The target is a carbohydrate kinase PfkB domain-containing protein.

Target sequence: MKVLLIGDSCTDKYVYGDARRLSPEAPVPVLESQRTETSRGMTWNVFNNLIAFGVETYMMTNPEDIFKTRYIDEKSNQQILRVDDEPDIEPMSYELPDGKFDAMVISDYNKGFLTQERIFQLVDWFDGPVFVDTKKTTIPGSAYVKINEVEYRKITHYNPETLIITKGGKGAEYKGELYPAEKVNVYDVVGAGDTFLAALTFGYLHYGKVEEAIPLANKAAAIAVSHTGTYVLQEEDVTKILR

Starting binder sequence: MVGNMYIPVSKKEKAKEVLESLKKKYPDAKVDSDISEDDLKKKFLVEIELDGNGKVISALAYPKDR

Backbone model:
Amino acid sequence: MKVLLIGDSCTDKYVYGDARRLSPEAPVPVLESQRTETSRGMTWNVFNNLIAFGVETYMMTNPEDIFKTRYIDEKSNQQILRVDDEPDIEPMSYELPDGKFDAMVISDYNKGFLTQERIFQLVDWFDGPVFVDTKKTTIPGSAYVKINEVEYRKITHYNPETLIITKGGKGAEYKGELYPAEKVNVYDVVGAGDTFLAALTFGYLHYGKVEEAIPLANKAAAIAVSHTGTYVLQEEDVTKILR
Amino acid sequence: MVGNMYIPVSKKEKAKEVLESLKKKYPDAKVDSDISEDDLKKKFLVEIELDGNGKVISALAYPKDR
């Protein structure tokens, strides 16, 4: 299985330290920095989960660095500040790579790498299944589009044959049918949508039908939300999902 | 600079083949490798920089978890 993945990317930074004392300059804590952790975010989360399923994934993304830096008191695990560094992102303007891909995946966080016009061009150009997760309110009718209930309320037109609506703990809806999710202890929903998108893409390529891919994607998302932070599926998780 | 492309490879030999193919197609591109002959890692990335016309400017192969 070989997939072309296109989307916005960022770097998540976590600065841990000791915030026990107040500043003499202002009524704010002083963080004595002790360590920094970084991870690749946004489209990288979709990339890593596709790789976990064994999907050969070519990823295209913005070269500009988007940073989200969180400053955290280590003892309390309390976030005290987040600084967002979001430069202007130049839109994707080049031709797609040569080669055969079994699917295309578009992961659009609306950060500037993908314009509305470019998304429609990509979907029209690609000969095969396309899976789109987008923050935009005009969606392509010839691709499988995965959105949540909040995003669904914002769209005006859609193709009922290709729209998948994620409903959190309830699961997902496709063509008016509810595909229920397993009940799990929810620790963190961050990245669950990316895990769902990756698993949906894999499941479609594996089974040949979206109807069979959605239960697999529900299982994958349930695992992701049962862990803290942005969780990437492990080999043992994929084995359990495929049972 | 208009975009980055990442190609996963599972073998050092495949990464070398990808770099050689890119150098043939784009002779002016900077092509390099941070993969040692003794590297025991199983996962590698080829990071490719593209210009506004989709031409390859540079390519670098390295272990995914570096």

All structures and outcomes here are computed rather than measured, so real binding may differ.

The first trial makes K25W in the starting design, our initial template. Lys25, in the binder's first helix, forms a salt bridge with target Asp98. Predicted affinity decreases sharply, and the model cannot place the variant reliably. Tryptophan removes the charge and adds a large ring, and either change could be responsible.

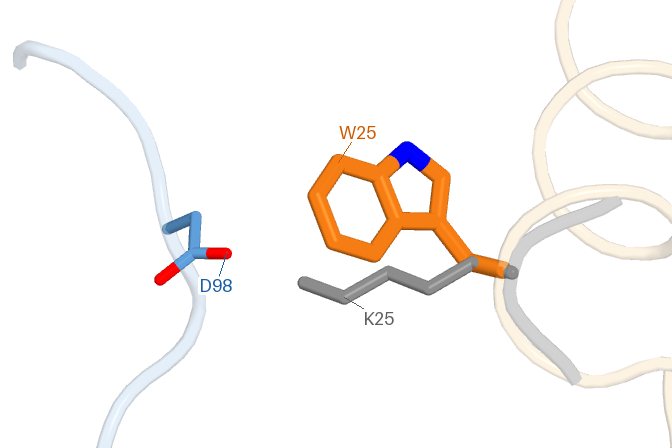
K25W near target Asp98, with the old side chain gray, the new one orange and target residues blue. Each close-up shows one of several predicted models, with close polar atoms joined by dashes; the text follows the consensus of the predictions, so the two can differ.

The second trial combines G3A+I7L+D51Y+K64I. In the binder's first strand, Gly3 grazes target Thr61, Pro63 and Phe113, and Ile7 rests against target Tyr58. In its loops, Asp51 has no lasting contact, while Lys64 hydrogen-bonds to target Asn48. The combination is predicted to weaken binding, and its placement is uncertain. Isoleucine cannot keep the lysine's side-chain hydrogen bond, but any of these mutations could contribute.

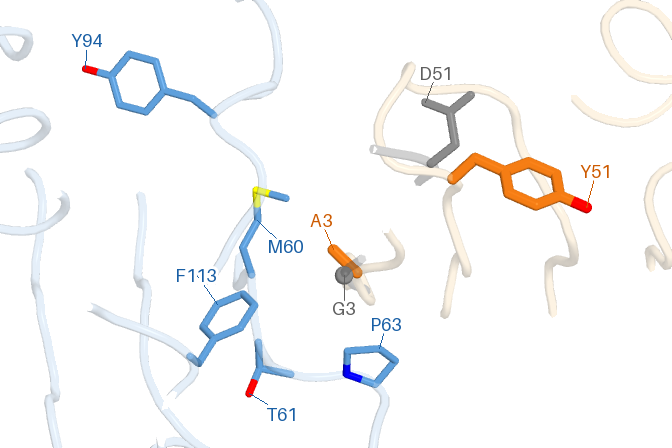
G3A and D51Y, with target Met60, Thr61, Pro63, Tyr94 and Phe113.

Next, I7N alone replaces the side chain lying against target Tyr58. Computed binding goes down steeply, with no dependable binding mode. Isoleucine is hydrophobic, and its branch near the backbone suits a strand. Asparagine offers neither property, so both the contact and the local structure probably suffer.

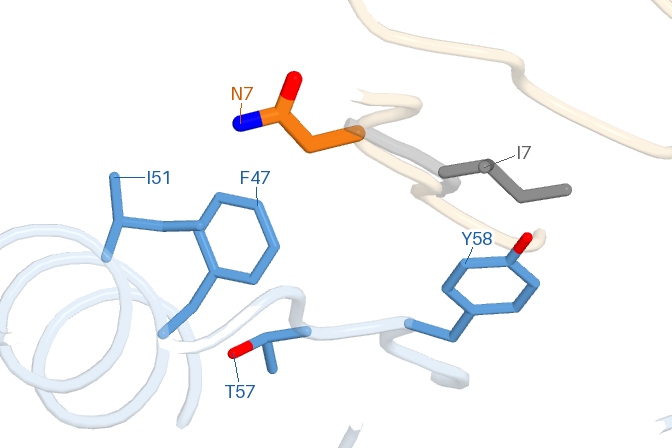
I7N, with target Phe47, Ile51, Thr57 and Tyr58.

M1S+K25E changes binder Met1, which brushes target Pro63 and Glu90, and reverses the charge facing target Asp98. Predicted affinity is essentially unchanged, and the template stays. Ser1 still brushes Pro63, while Glu25 makes no stable contact. The salt bridge thus looks dispensable, suggesting that tryptophan's bulk or hydrophobicity was the earlier problem.

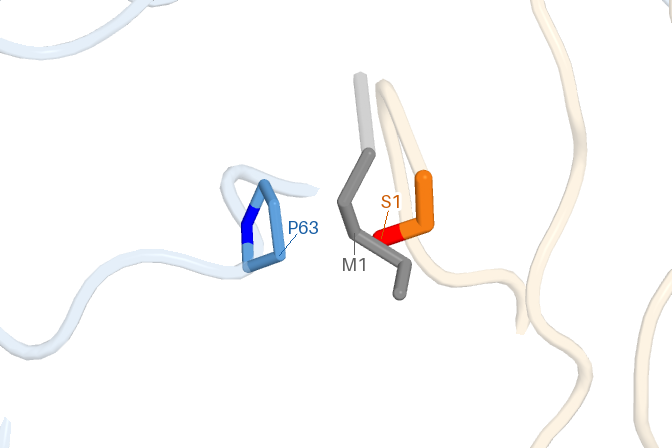
M1S beside target Pro63.

G52S adds a small side chain to a binder loop that only skims target Ser93. The variant comes out level in the prediction and is not kept. Ser52 makes the same faint contact, so this peripheral spot seems to have room for serine but little use for it.

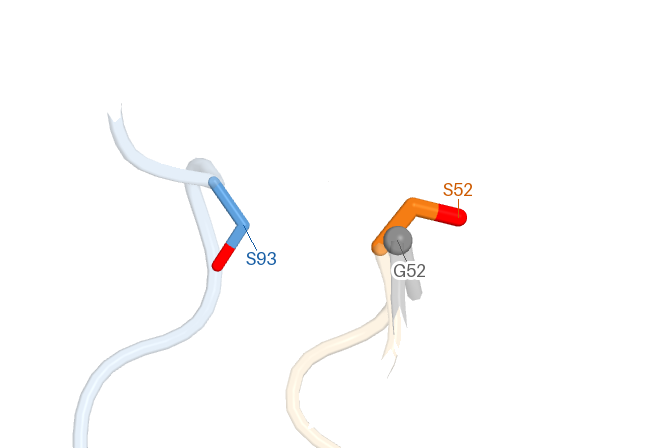
G52S beside target Ser93.

M5L alters a residue in the binder's first strand that nestles against target Met60 and Pro97. It is predicted to strengthen binding and becomes the template. Leu5 has the same partners, so the contacts alone do not explain the gain. A less flexible hydrophobic side chain may fit this patch while giving up less freedom of movement.

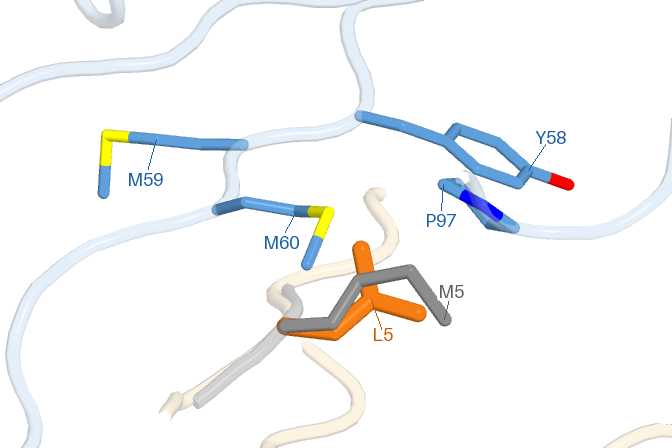
M5L, with target Tyr58, Met59, Met60 and Pro97.

V2Y+L5F introduces aromatic rings at binder Val2, which lightly touches target Pro63, Met92, Ser93, Tyr94 and Phe113, and at Leu5, against Met60 and Pro97. The pair comes out behind in the prediction. Yet Tyr2 lies against target Glu90 and Ser93, Phe5 adds target Tyr58 and Met59, and binder Tyr62 gains contact with target Arg40. More contact need not mean a better fit, and one or both rings may be too large.

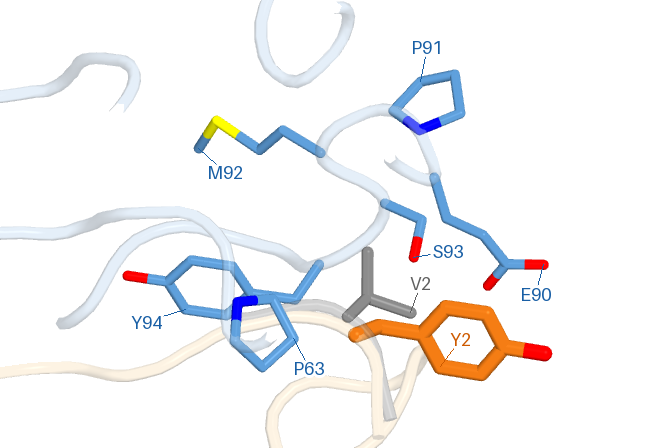
V2Y, with target Pro63, Glu90, Pro91, Met92, Ser93 and Tyr94.

L5I+K43Q revisits the residue facing target Met60 and Pro97 and changes binder Lys43, a loop residue grazing target Ile51. Predicted affinity decreases greatly, and no trustworthy complex emerges. Isoleucine branches closer to the backbone than leucine and may fit this patch poorly, though the loss of the lysine could also matter.

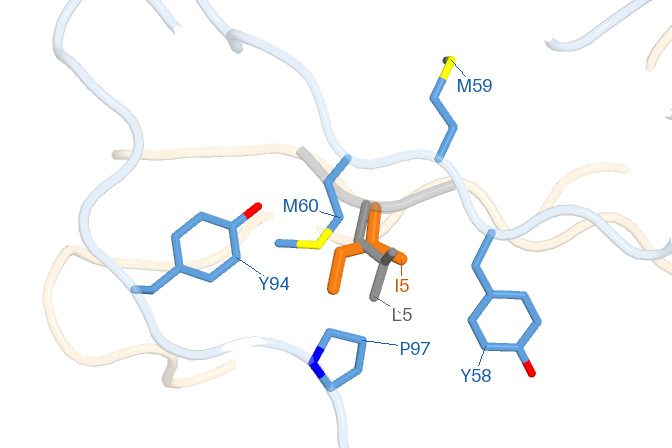
L5I, with target Tyr58, Met59, Met60, Tyr94 and Pro97.

In G3E+N53Y, binder Gly3 lies just within reach of target Thr61, Pro63 and Phe113, while the loop residue Asn53 has no regular partner. The mutations are predicted to diminish binding severely, leaving the binder's position unresolved. Placing a charge beside largely nonpolar residues is a plausible cost, but Tyr53 is not tested separately.

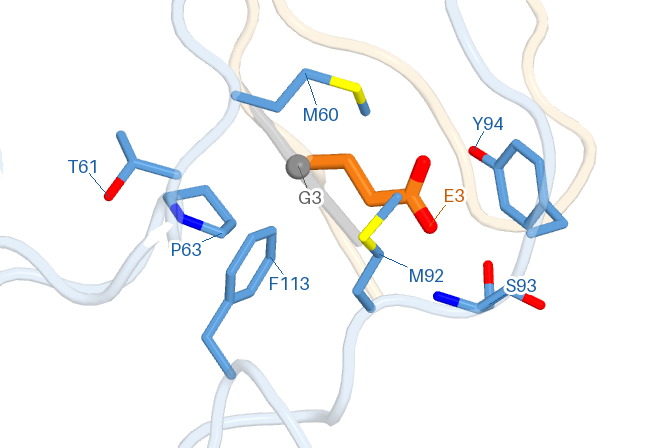
G3E, with target Met60, Thr61, Pro63, Met92, Ser93, Tyr94 and Phe113.

Y6F+S21E removes the hydroxyl from binder Tyr6, which sits against target Trp44, Met59 and Thr61 and shares a backbone hydrogen bond with Met59. Ser21, in the binder's helix, has no persistent target contact. Computed binding goes up, and both mutations enter the template. Phe6 preserves the tyrosine's interactions and Glu21 adds none, so the cause is unclear. The ring appears to suffice at position 6, and glutamate may help stabilize the helix.

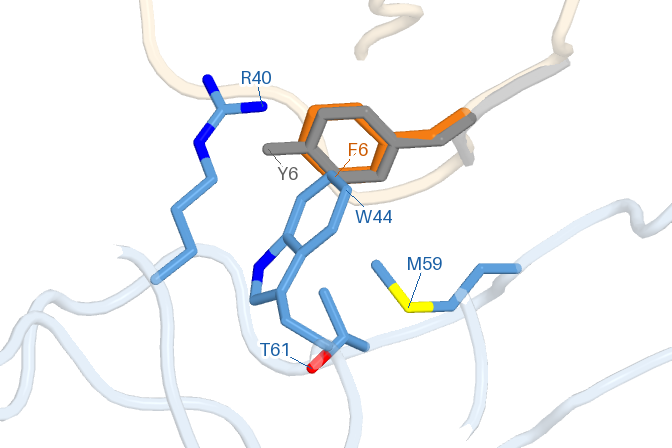
Y6F, with target Arg40, Trp44, Met59 and Thr61.

V2L+G3T enlarges binder Val2, now resting on target Pro63, and Gly3, which just reaches that proline. This trial is predicted to boost binding, and the pair is carried forward. Thr3 fits against target Met60 and Phe113 and hydrogen-bonds to the backbone of target Ser93. Leu2 only brushes target Pro63 and Glu90, while binder Met1 settles against Glu90. Threonine is the likelier contributor, since it favors strands and offers both a methyl group and a hydroxyl, but the trial does not isolate it.

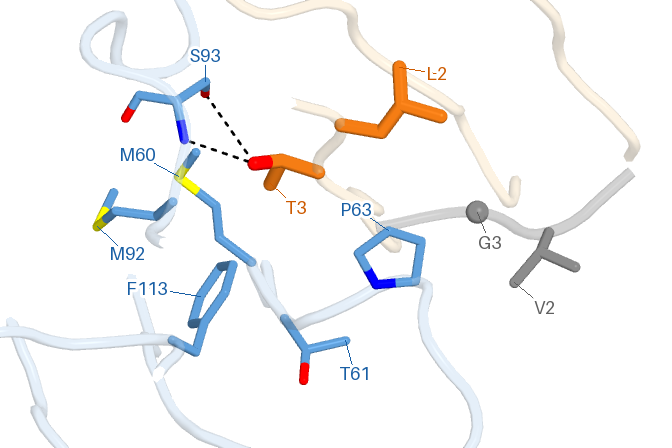
G3T and V2L, with target Met60, Thr61, Pro63, Met92, Ser93 and Phe113.

I7Q+E47I changes the binder's contact with target Tyr58 along with Glu47, a third-strand residue at the fringe of target Arg40. The variant comes out far behind in the prediction and cannot be positioned with confidence. Glutamine may repeat asparagine's problem at position 7, while Ile47 gives up a possible attraction to the arginine.

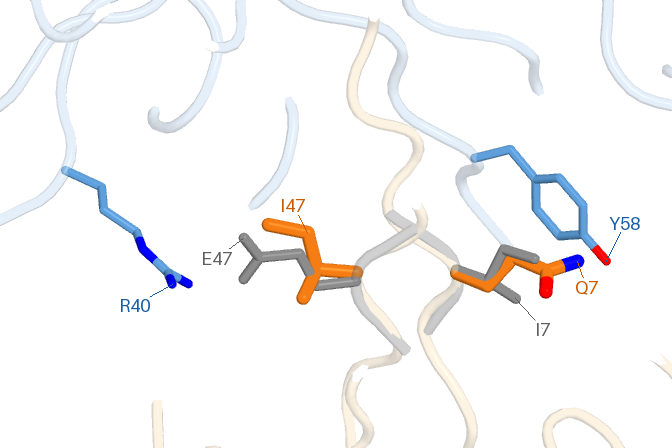
I7Q and E47I, with target Arg40 and Tyr58.

The next trial is N4Y+I7E+E47R+Y62D. Binder Asn4 makes a backbone hydrogen bond with target Thr61 and touches Pro63, and Ile7 leans on target Tyr58. Binder Glu47 grazes target Arg40, to which Tyr62, in the binder's fourth strand, hydrogen-bonds. Computed binding goes down sharply, and the modelled complex is unreliable. A charge replacing hydrophobic Ile7 and an arginine placed near Arg40 are both suspects, but their effects cannot be separated from the rest.

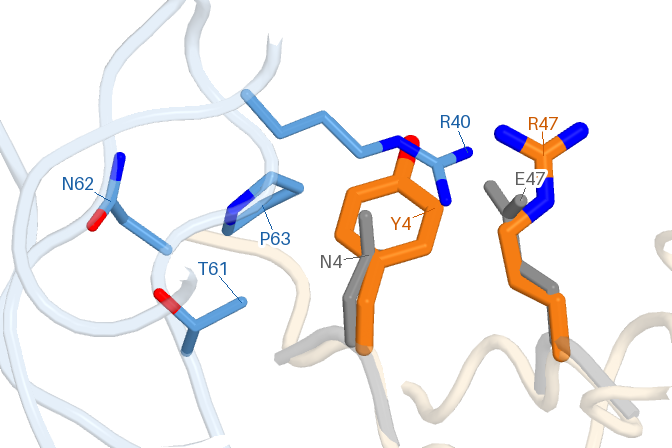
N4Y and E47R, with target Arg40, Thr61, Asn62 and Pro63.

E47D keeps the binder's negative charge near target Arg40 but shortens the side chain. Predicted affinity decreases. Asp47 no longer reaches the target consistently, and binder Met1 and Lys43 lose their contacts with target Glu90 and Ile51, respectively. Length may matter as well as charge, or aspartate's weaker preference for strands may unsettle the binder.

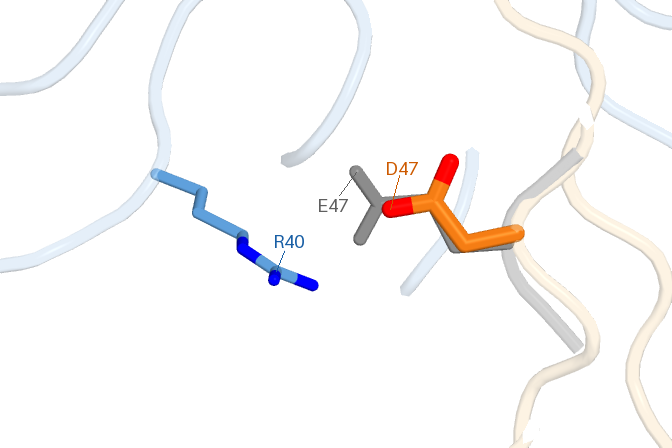
E47D near target Arg40.

N4L replaces the asparagine that touches target Pro63 and bonds through its backbone to target Thr61. Computed binding holds about steady, and the mutation is set aside. Leu4 keeps both interactions and adds target Asn62, while binder Met1 loses Glu90. A backbone hydrogen bond needs no particular side chain, which probably explains the tolerance.

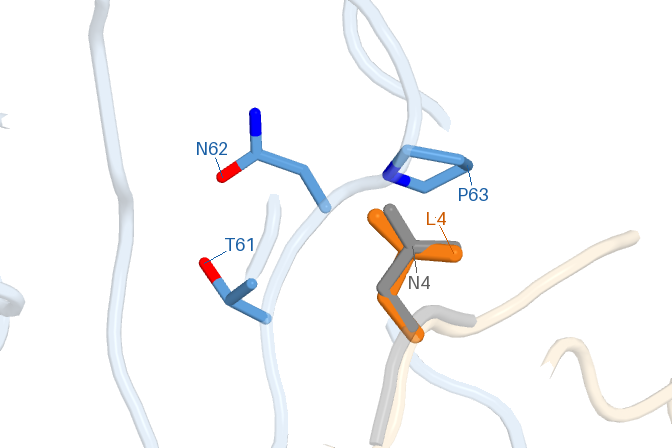
N4L, with target Thr61, Asn62 and Pro63.

I7K+P8K puts lysines in place of binder Ile7, against target Tyr58, and Pro8, against target Ile51, Thr57 and Tyr58. The pair is predicted to weaken binding drastically, and the model finds no convincing arrangement. Adjacent charges probably suit this largely hydrophobic surface poorly, in keeping with the other polar replacements of Ile7.

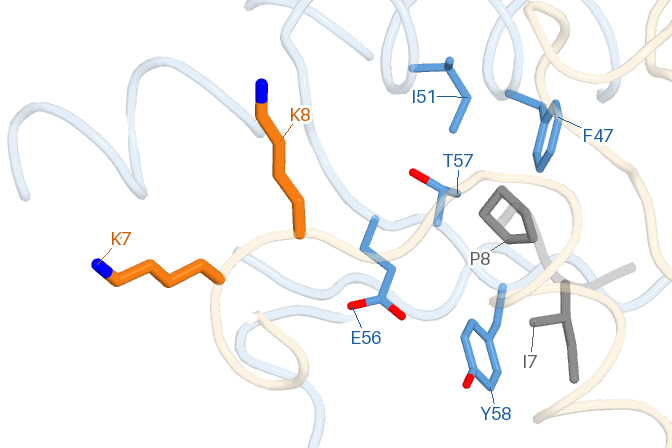
P8K and I7K, with target Phe47, Ile51, Glu56, Thr57 and Tyr58.

N4L+F6Y+K64Y+R66T changes both ends of the binder. Asn4 lies by target Thr61 and Pro63, and Phe6 by target Trp44, Met59 and Thr61. In the binder's tail, Lys64 touches target Phe47 and hydrogen-bonds to Asn48, while Arg66 has no settled partner. The variant comes out ahead in the prediction and becomes the template.

Leu4 again adds target Asn62, Tyr6 keeps the phenylalanine's contacts, and binder Met1 loses Glu90. Tyr64 retains the Asn48 hydrogen bond while spreading across target Arg40, Trp44 and Phe47, and Thr66 rests against Asn48. Because N4L alone was neutral and position 6 gains no partners, the tail is the likeliest source of improvement. Tyrosine can cover an aromatic patch and still hydrogen-bond, although no variant tests it alone.

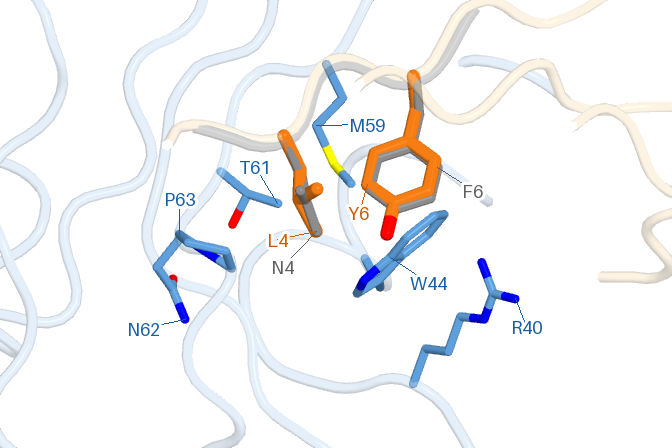
F6Y and N4L, with target Arg40, Trp44, Met59, Thr61, Asn62 and Pro63.

P8H replaces the binder proline that meets target Ile51, Thr57 and Tyr58. Predicted affinity hardly moves, so the template is retained. His8 contacts target Phe47 and Ile51 and forms a backbone hydrogen bond with Thr57, possibly using the amide hydrogen that proline lacks. Binder Leu2 gains target Pro63, and Tyr64 and Thr66 gain Ile51, but Thr3 loses its bond to Ser93. These gains and losses may cancel.

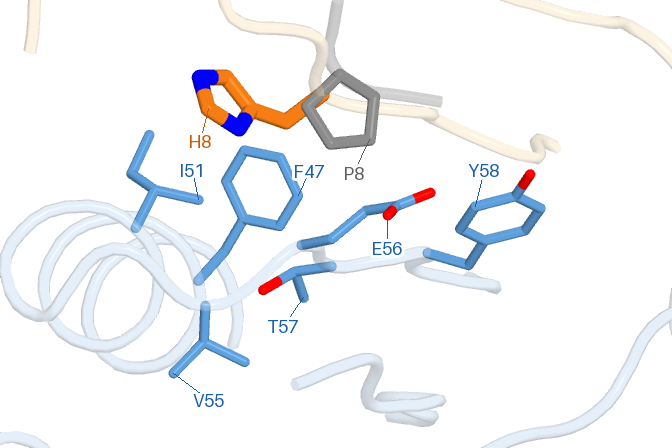
P8H, with target Phe47, Ile51, Val55, Glu56, Thr57 and Tyr58.

The best design overall differs from the start by V2L+G3T+N4L+M5L+S21E+K64Y+R66T, with position 6 back to tyrosine. It is predicted to bind far more strongly than the start, and its interface is modelled with confidence.

Final binder sequence: MLTLLYIPVSKKEKAKEVLEELKKKYPDAKVDSDISEDDLKKKFLVEIELDGNGKVISALAYPYDT

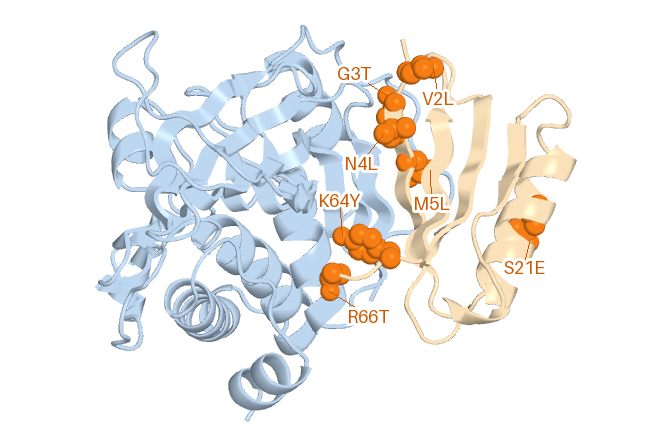
The final complex, with the target pale blue, the binder pale orange and side chains that differ from the start as orange spheres.

The predictions favor a binder strand that pairs with the target's strand, through backbone hydrogen bonds from position 4 to Thr61 and position 6 to Met59. Along it, they favor threonine at 3 for target Met60, Phe113 and Ser93, leucine at 5 near Pro97, an aromatic ring at 6 against Trp44, and isoleucine at 7 against Tyr58. Position 4 accepts asparagine or leucine, and position 8 proline or histidine.

On the target's helical face, the favored design covers Trp44 and Phe47 with binder Leu45 and Tyr64, and engages Asn48 with Tyr64 and Thr66. It also keeps binder Tyr62 and Glu47 near target Arg40. The predictions argue against polar or charged residues at 7, tryptophan at 25 and aspartate at 47. Less certainly, since they came with other mutations, they also disfavor glutamate at 3 and phenylalanine or isoleucine at 5.